A tryptophan on one helix of the SCP-like protein from Teladorsagia circumcincta is the bulkiest residue of the site considered here, a largely hydrophobic surface with glutamates along its edge. The binder is a helical miniprotein of 88 residues. All structures and binding effects are computed estimates that await experimental confirmation.

The target sequence, possibly a single domain, is: MYLQKYTCEAESFAQSHANSCEEEVQPANERPGYKENVYRYGGTGGLPEAAEEAMNSWWGQLANSGIPSDMQFTQAIRSRTSQVVTRWTKMAWWNNVQLGCAIRQCSNFKLVVCMYSPGGNDVGKPIYNIGAPCSACAGECFEDLCT

The starting binder is: NKKELLKLIEKEEKEMEKFYKKAEKKIKKASKDDDDDEEEAEQEIVRLRILKKALKGNLSLLRYRVENDKISKEEFKSFLKRIVSSVQ

Computed backbone of the complex, before any changes:
Amino acid sequence: MYLQKYTCEAESFAQSHANSCEEEVQPANERPGYKENVYRYGGTGGLPEAAEEAMNSWWGQLANSGIPSDMQFTQAIRSRTSQVVTRWTKMAWWNNVQLGCAIRQCSNFKLVVCMYSPGGNDVGKPIYNIGAPCSACAGECFEDLCT
Amino acid sequence: NKKELLKLIEKEEKEMEKFYKKAEKKIKKASKDDDDDEEEAEQEIVRLRILKKALKGNLSLLRYRVENDKISKEEFKSFLKRIVSSVQ
């Protein structure tokens, strides 16, 4: 399990997308090294309220949709057109190290965009690594955390 | 013994909630006293809520591992300590 940091780089990628006010996920070459979640906030709250609703919606996909108990990210999970869980898996991916978000006031909604690095969702890989501490570290390990 | 580990997670989650609540109050107070730019304060509160959500997510995943017997007692203590340290 990696320790995530809120970073200016992740936030900058999120801001670039949010400024477009386009609700579709951007192509990967617009956000190299990041996966993104996008949320249309139609309420009347401020930036903190919009961010909270977006994160609750994305995180809530686990309870609403479920995943197999083996925690494997399969093509079947990726391809769901109902009971979608892919926003939760981007947030929860075991080796995420960076995150950052931006919110843009558009015409009649706020667009919330969050970036996760590496953001996972790799078919055939585990969402959460259940193995021994440090067993999947690319670099050094300190007190059961990868550095 | 599983029940004890779950209670420790609950305790730390409550302390984390208190920490972030206090941090948000400080940001709101400072923007009123020293700086007219409430928009900067609002953006900083967004960053705090995102960080809090990430830490709550880590605690939720730790809870999952305990509930499903996917973690040793030593691994649990190490992971919980690191999660708590990143809040402080």

The binder's second helix makes most of the initial contacts. Every swap names a binder residue, and the partners it touches belong to the target. The starting design is the first lead.

The first mutant changes arginine 65 to tryptophan and arginine 82 to leucine. The former grazes Ile130 and Gly131, and the latter rests on Asp144 and Leu145. The predicted interface is worse than the current lead's. The tryptophan settles against Tyr128 and Ile130, but the leucine keeps only Leu145, and losing a positive charge near Asp144 may be costly.

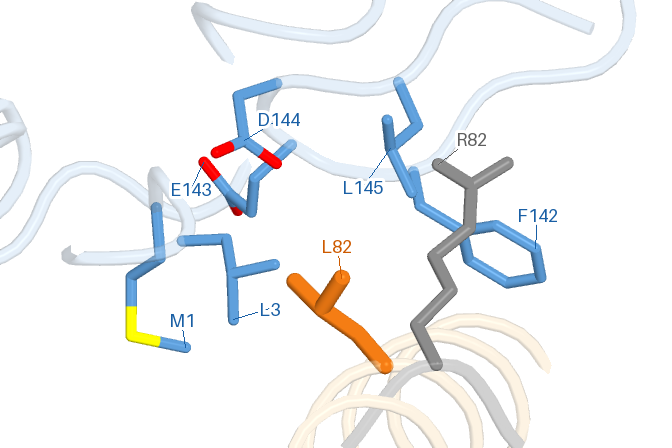
Arginine 82 to leucine near target Asp144 and Leu145, with the old side chain gray, the new one orange and target residues blue. These views use one predicted model apiece and draw its polar contacts as dashes; only those that persist from model to model count as bonds in the text.

The next mutant takes arginine 47 to valine and isoleucine 50 to methionine. The arginine lies on Tyr6 and forms a salt bridge with Glu11, while the isoleucine sits among Tyr6, Met55, Leu99 and Cys101. Predicted affinity falls sharply. No reliable binding pose emerges, perhaps because a charge pair and a hydrophobic anchor are disturbed together.

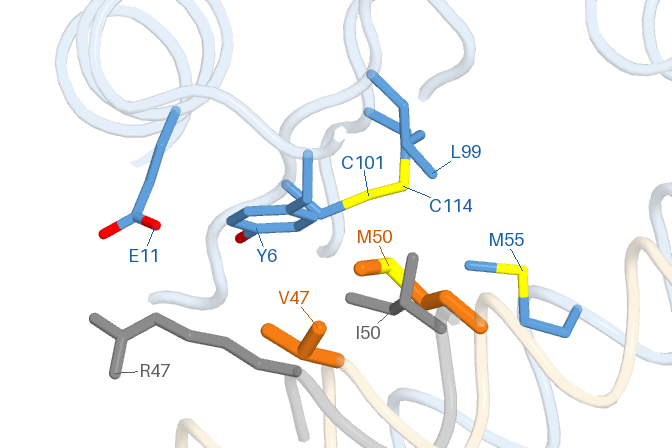
Arginine 47 to valine and isoleucine 50 to methionine, with target Tyr6, Glu11, Met55 and Leu99.

Another mutant combines alanine 54 to tyrosine, asparagine 68 to glutamine, glutamate 74 to lysine and lysine 81 to glutamine, all at positions without a steady contact. The computed effect is an improvement, and this becomes the current lead. The tyrosine lies against Met55, Trp59, Met91 and Leu99 and hydrogen-bonds to Gln4 and the Met91 backbone. Filling that space plausibly helps, although the new lysine also reaches Pro133 and the glutamine at 81 meets Leu145.

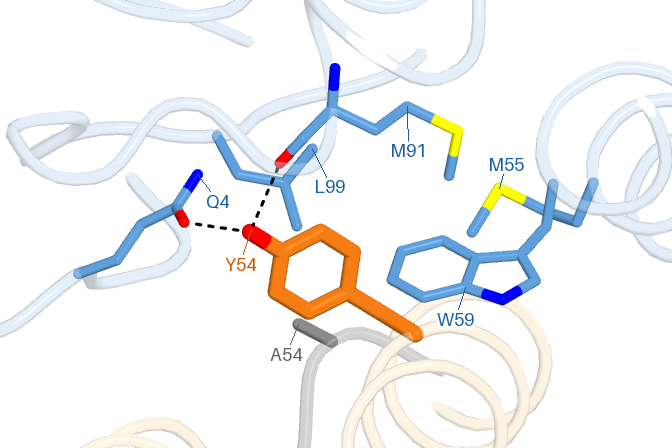
Alanine 54 to tyrosine among target Gln4, Met55, Trp59, Met91 and Leu99.

Glycine 57 to alanine is paired with glutamate 75 to aspartate. The glycine skims Trp59, and the glutamate, on the third helix, leans on Ile130. This binder is expected to bind less avidly than the lead. The alanine meets Trp59, but the shorter aspartate has no steady partner, and the pose shifts. Binder Tyr54 loses its hydrogen bond to Gln4, which may contribute.

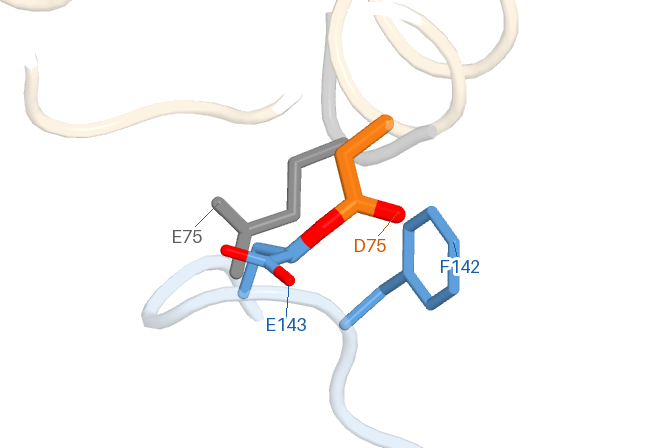
Glutamate 75 to aspartate near target Phe142 and Glu143, with the old binder laid onto the new pose.

Lysine 26 to arginine alters a first-helix residue with no steady contact, and isoleucine 71 to valine trims a loop residue that brushes Tyr128. The modelled interface is about equal to the lead's, which is retained. Neither new side chain engages the target, as suits conservative swaps at the periphery.

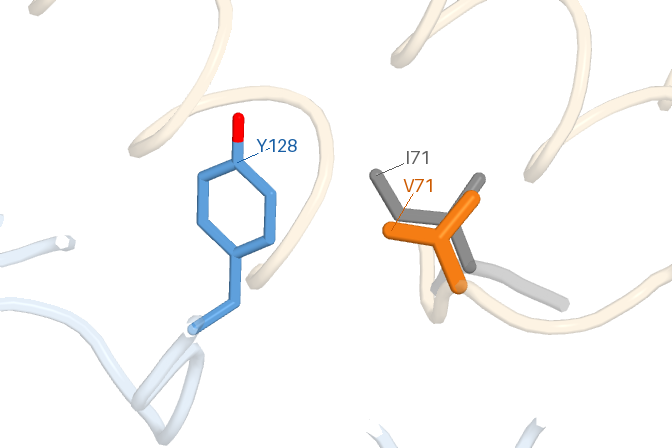
Isoleucine 71 to valine beside target Tyr128.

Isoleucine 71 to valine then recurs with lysine 53 to glycine. The lysine touches Glu52 and Met55 and hydrogen-bonds to Asn56. Predicted affinity rises, and both swaps enter the current lead. The binder repositions, with the glycine backbone hydrogen-bonding to Trp59 and binder Lys52 forming a salt bridge with target Glu52. Since the valine made no apparent difference in the previous pairing, the glycine is the likelier cause, perhaps by letting the helix sit closer.

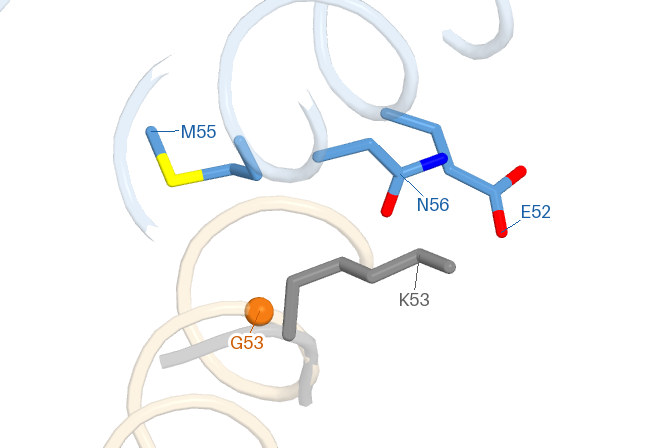
Lysine 53 to glycine beside target Glu52, Met55 and Asn56.

Isoleucine 50 to arginine comes with arginine 82 to leucine. In this lead the isoleucine contacts Ala51, Met55 and Cys101, and the arginine contacts Met1. The computed effect is a large reduction in binding. The leucine finds Leu145, while the new arginine lies among Tyr6, Met55, Leu99 and Cys101, and binder Arg47 loses both Tyr6 and Glu11. Putting a charge in so nonpolar a spot is probably expensive.

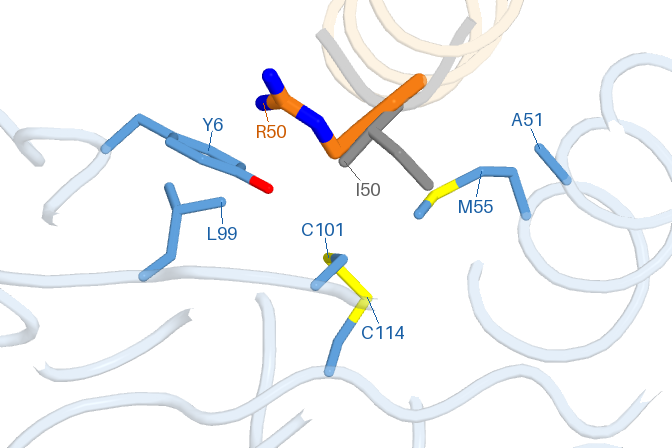
Isoleucine 50 to arginine among target Tyr6, Met55, Leu99 and Cys101.

One mutant carries valine 46 to lysine, arginine 49 to glutamine, tyrosine 54 to aspartate and arginine 82 to tyrosine. The old residues touch, respectively, Leu47, Pro48 and Ile103; Pro48 and Glu52; the patch around Trp59; and Met1. The binder is predicted to hold less tightly than the lead. The lysine pairs with Glu11 and the new tyrosine spans Met1, Tyr2 and Leu145. However, the aspartate keeps only Gln4 and Leu99, and both salt bridges to Glu52 disappear, losses that seem to outweigh the gains.

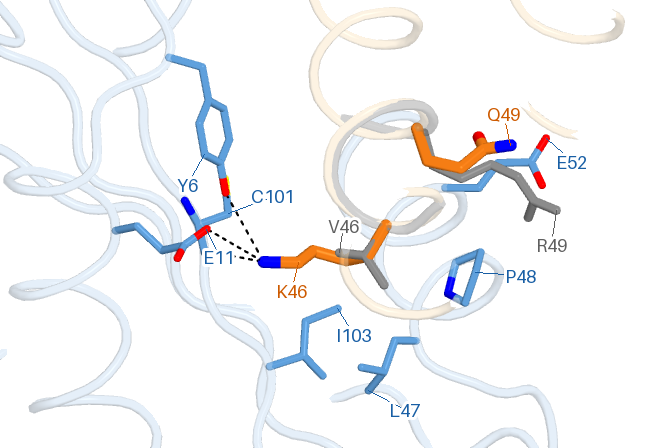
Valine 46 to lysine and arginine 49 to glutamine, with target Glu11, Leu47, Pro48 and Glu52.

A further mutant joins arginine 49 to methionine, glycine 53 to asparagine, leucine 61 to tryptophan and arginine 65 to phenylalanine. These positions respectively engage Pro48 and Glu52; Trp59; Leu62, Trp88 and Tyr128; and Ser69, Met71 and Ile130. The interface is likely worse than the lead's. The methionine adds Ala51, the asparagine Met55, the tryptophan Met71 and the phenylalanine Tyr128. Yet the pose shifts, and the lost Glu52 salt bridges and Ser69 backbone hydrogen bond may matter more than the extra packing.

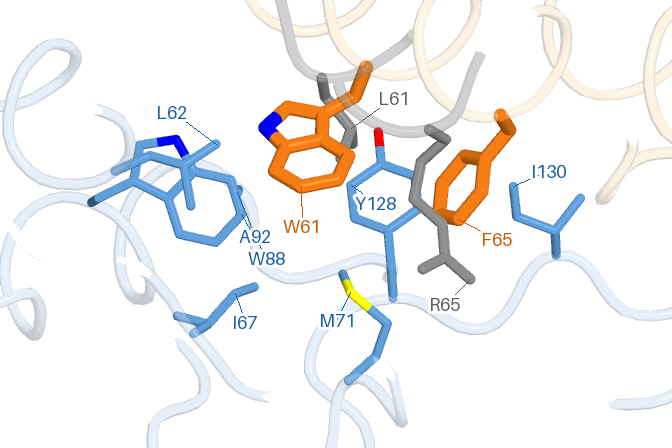
Leucine 61 to tryptophan and arginine 65 to phenylalanine, with target Leu62, Met71, Trp88, Tyr128 and Ile130.

Glutamate 42 to leucine and glutamine 68 to serine alter residues near opposite ends of the second helix, one on Leu47 and Pro48, the other on Ser69. The model shows a loss of affinity relative to the lead. The leucine keeps both partners, but the serine has none, and binder Arg65 also releases Ser69, so the cost may arise at that end.

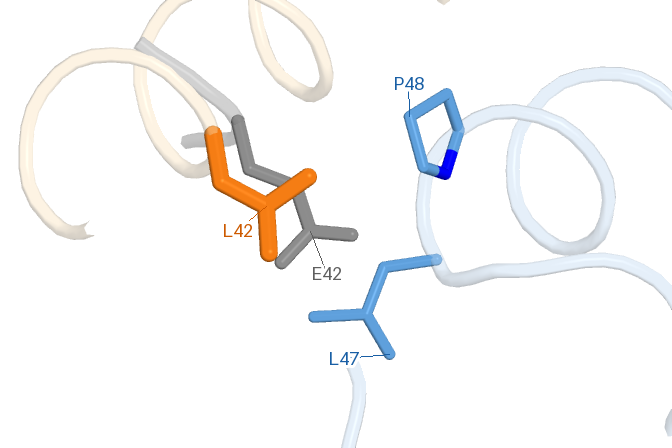
Glutamate 42 to leucine against target Leu47 and Pro48.

Glutamate 42 to aspartate shortens the same side chain, while leucine 62 to valine changes a binder residue only just touching Ile130. The predicted effect is a reduction in binding. Neither replacement holds a steady contact. Aspartate preserves the charge but apparently lacks the reach for Leu47 and Pro48.

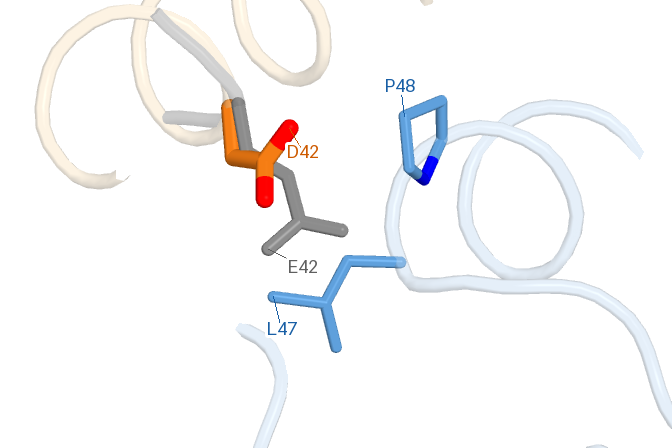
Glutamate 42 to aspartate near target Leu47 and Pro48.

Glutamate 42 to glycine removes that side chain altogether, alongside tyrosine 54 to glutamate, where the ring touches Gln4, Met55, Trp59, Met91, Leu99 and Tyr116. This mutant is expected to bind less avidly than the lead. The glycine has no steady partner. The new glutamate hydrogen-bonds to Tyr116 but gives up Gln4 and Met91, and an acid probably suits these nonpolar surroundings poorly.

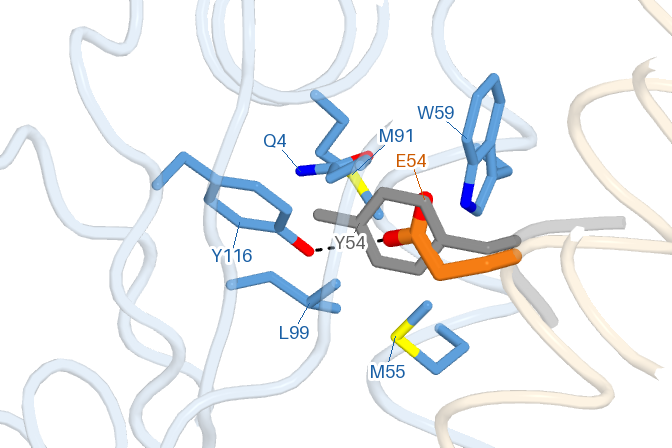
Tyrosine 54 to glutamate among target Met55, Trp59, Leu99 and Tyr116.

Asparagine 58 to leucine accompanies arginine 82 to alanine. The asparagine glances off Trp59, and the arginine rests on Met1. The computed interface is better, making this the current lead. The leucine lightly touches Met1, Leu3 and Trp59, the alanine keeps Met1, and binder Tyr54 bonds to the Gln4 backbone. Less polar side chains may suit the target's N-terminus, though these modest changes cannot apportion the credit.

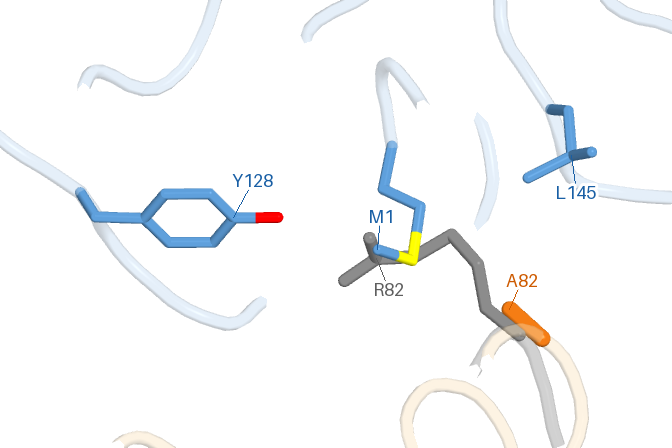
Arginine 82 to alanine near target Met1, Tyr128 and Leu145.

Glutamate 42 to tyrosine is tested with arginine 47 to histidine, replacing the contact with Leu47 and Pro48 and the one with Tyr6 and Glu11. Predicted affinity drops below the lead's. The tyrosine keeps both partners, and the histidine hydrogen-bonds to Tyr6 and Glu11. A mostly neutral histidine is probably a poor substitute for a salt bridge.

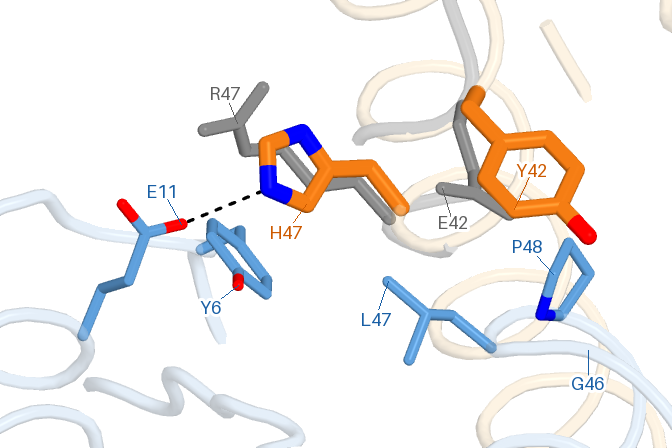
Glutamate 42 to tyrosine and arginine 47 to histidine, with target Tyr6, Glu11, Leu47 and Pro48.

Another mutant brings together glutamate 42 to tryptophan, glycine 53 to phenylalanine, tyrosine 54 to serine and tyrosine 64 to phenylalanine. In order, the old residues meet Leu47 and Pro48; Met55 and Trp59, faintly; Leu3, Gln4, Trp59 and Leu99; and Leu62, Ala63, Met71 and the Ile67 backbone. The modelled effect is a large reduction in binding. The pose shifts, the tryptophan keeps only Pro48, the serine only Gln4, and position 64 ends up at Cys134. The ring at 53, now against Met55 and Trp59, may displace the helix just as its aromatic anchor is removed.

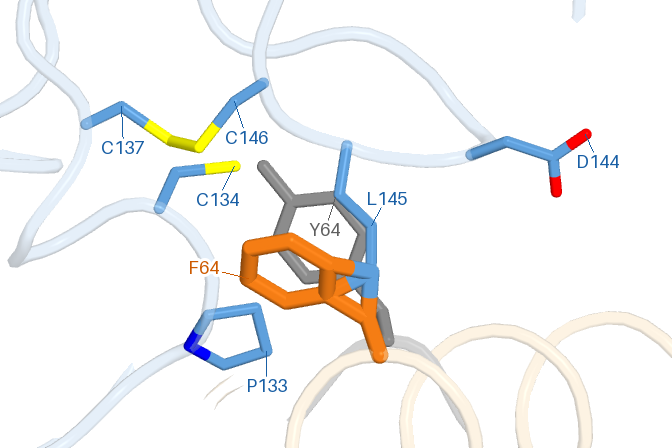
Tyrosine 64 to phenylalanine near target Pro133 and Cys134, with the old binder laid onto the new pose.

Glycine 57 to methionine and leucine 62 to glutamate come with phenylalanine 79 to valine and alanine 82 to phenylalanine. The first two graze Trp59 and Ile130 respectively, the phenylalanine covers Met1, Tyr128 and Ile130, and the alanine touches Met1. The binder is predicted to bind less avidly than the lead. The methionine reaches Trp59, Trp88, Met91 and Ala92, but the other three make little or no contact. Binder Tyr54 also loses Trp59, possibly crowded out by the methionine.

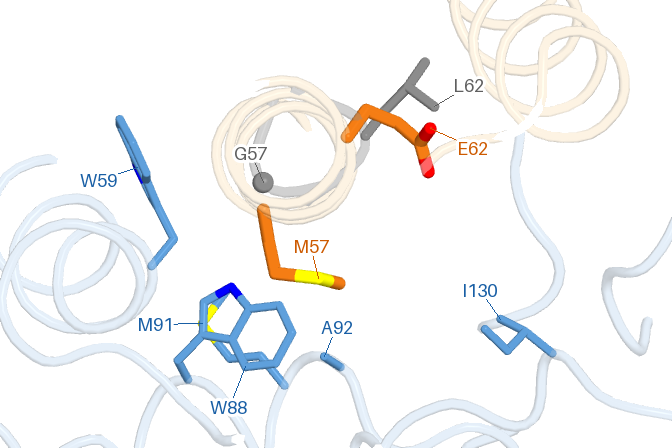
Glycine 57 to methionine and leucine 62 to glutamate, with target Trp59, Trp88, Met91 and Ile130.

The best design is therefore the lead completed by asparagine 58 to leucine and arginine 82 to alanine. It also carries Gly53, Tyr54, Gln68, Val71, Lys74 and Gln81, and is predicted to bind far better than the start, in a confidently modelled pose.

Its sequence is: NKKELLKLIEKEEKEMEKFYKKAEKKIKKASKDDDDDEEEAEQEIVRLRILKGYLKGLLSLLRYRVEQDKVSKKEFKSFLQAIVSSVQ

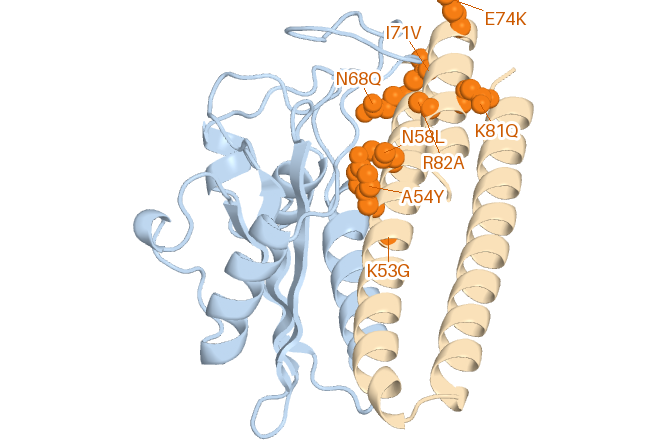
The final complex, with the target pale blue, the binder pale orange and side chains differing from the start as orange spheres.

The predictions favor a helix with a nonpolar face and well-placed positive charges, though grouped swaps make each preference an inference. Binder Val46 and Ile50 cover the target surface from Leu47 to Cys101, and Tyr54 supplies a ring beside Trp59 and Leu99. Binder Arg47 pairs with target Glu11, while Arg49 and Lys52 pair with target Glu52. Farther along, binder Leu61, Tyr64, Arg65 and Phe79 engage the region around target Met71, Trp88, Tyr128 and Ile130. Glycine is preferred at 53 and 57, leucine at 58, alanine at 82 and the original glutamate at 42. The same predictions argue against a charge at 50, acidic or small residues at 54, bulk at 53, and trading salt bridges for extra hydrophobic contact.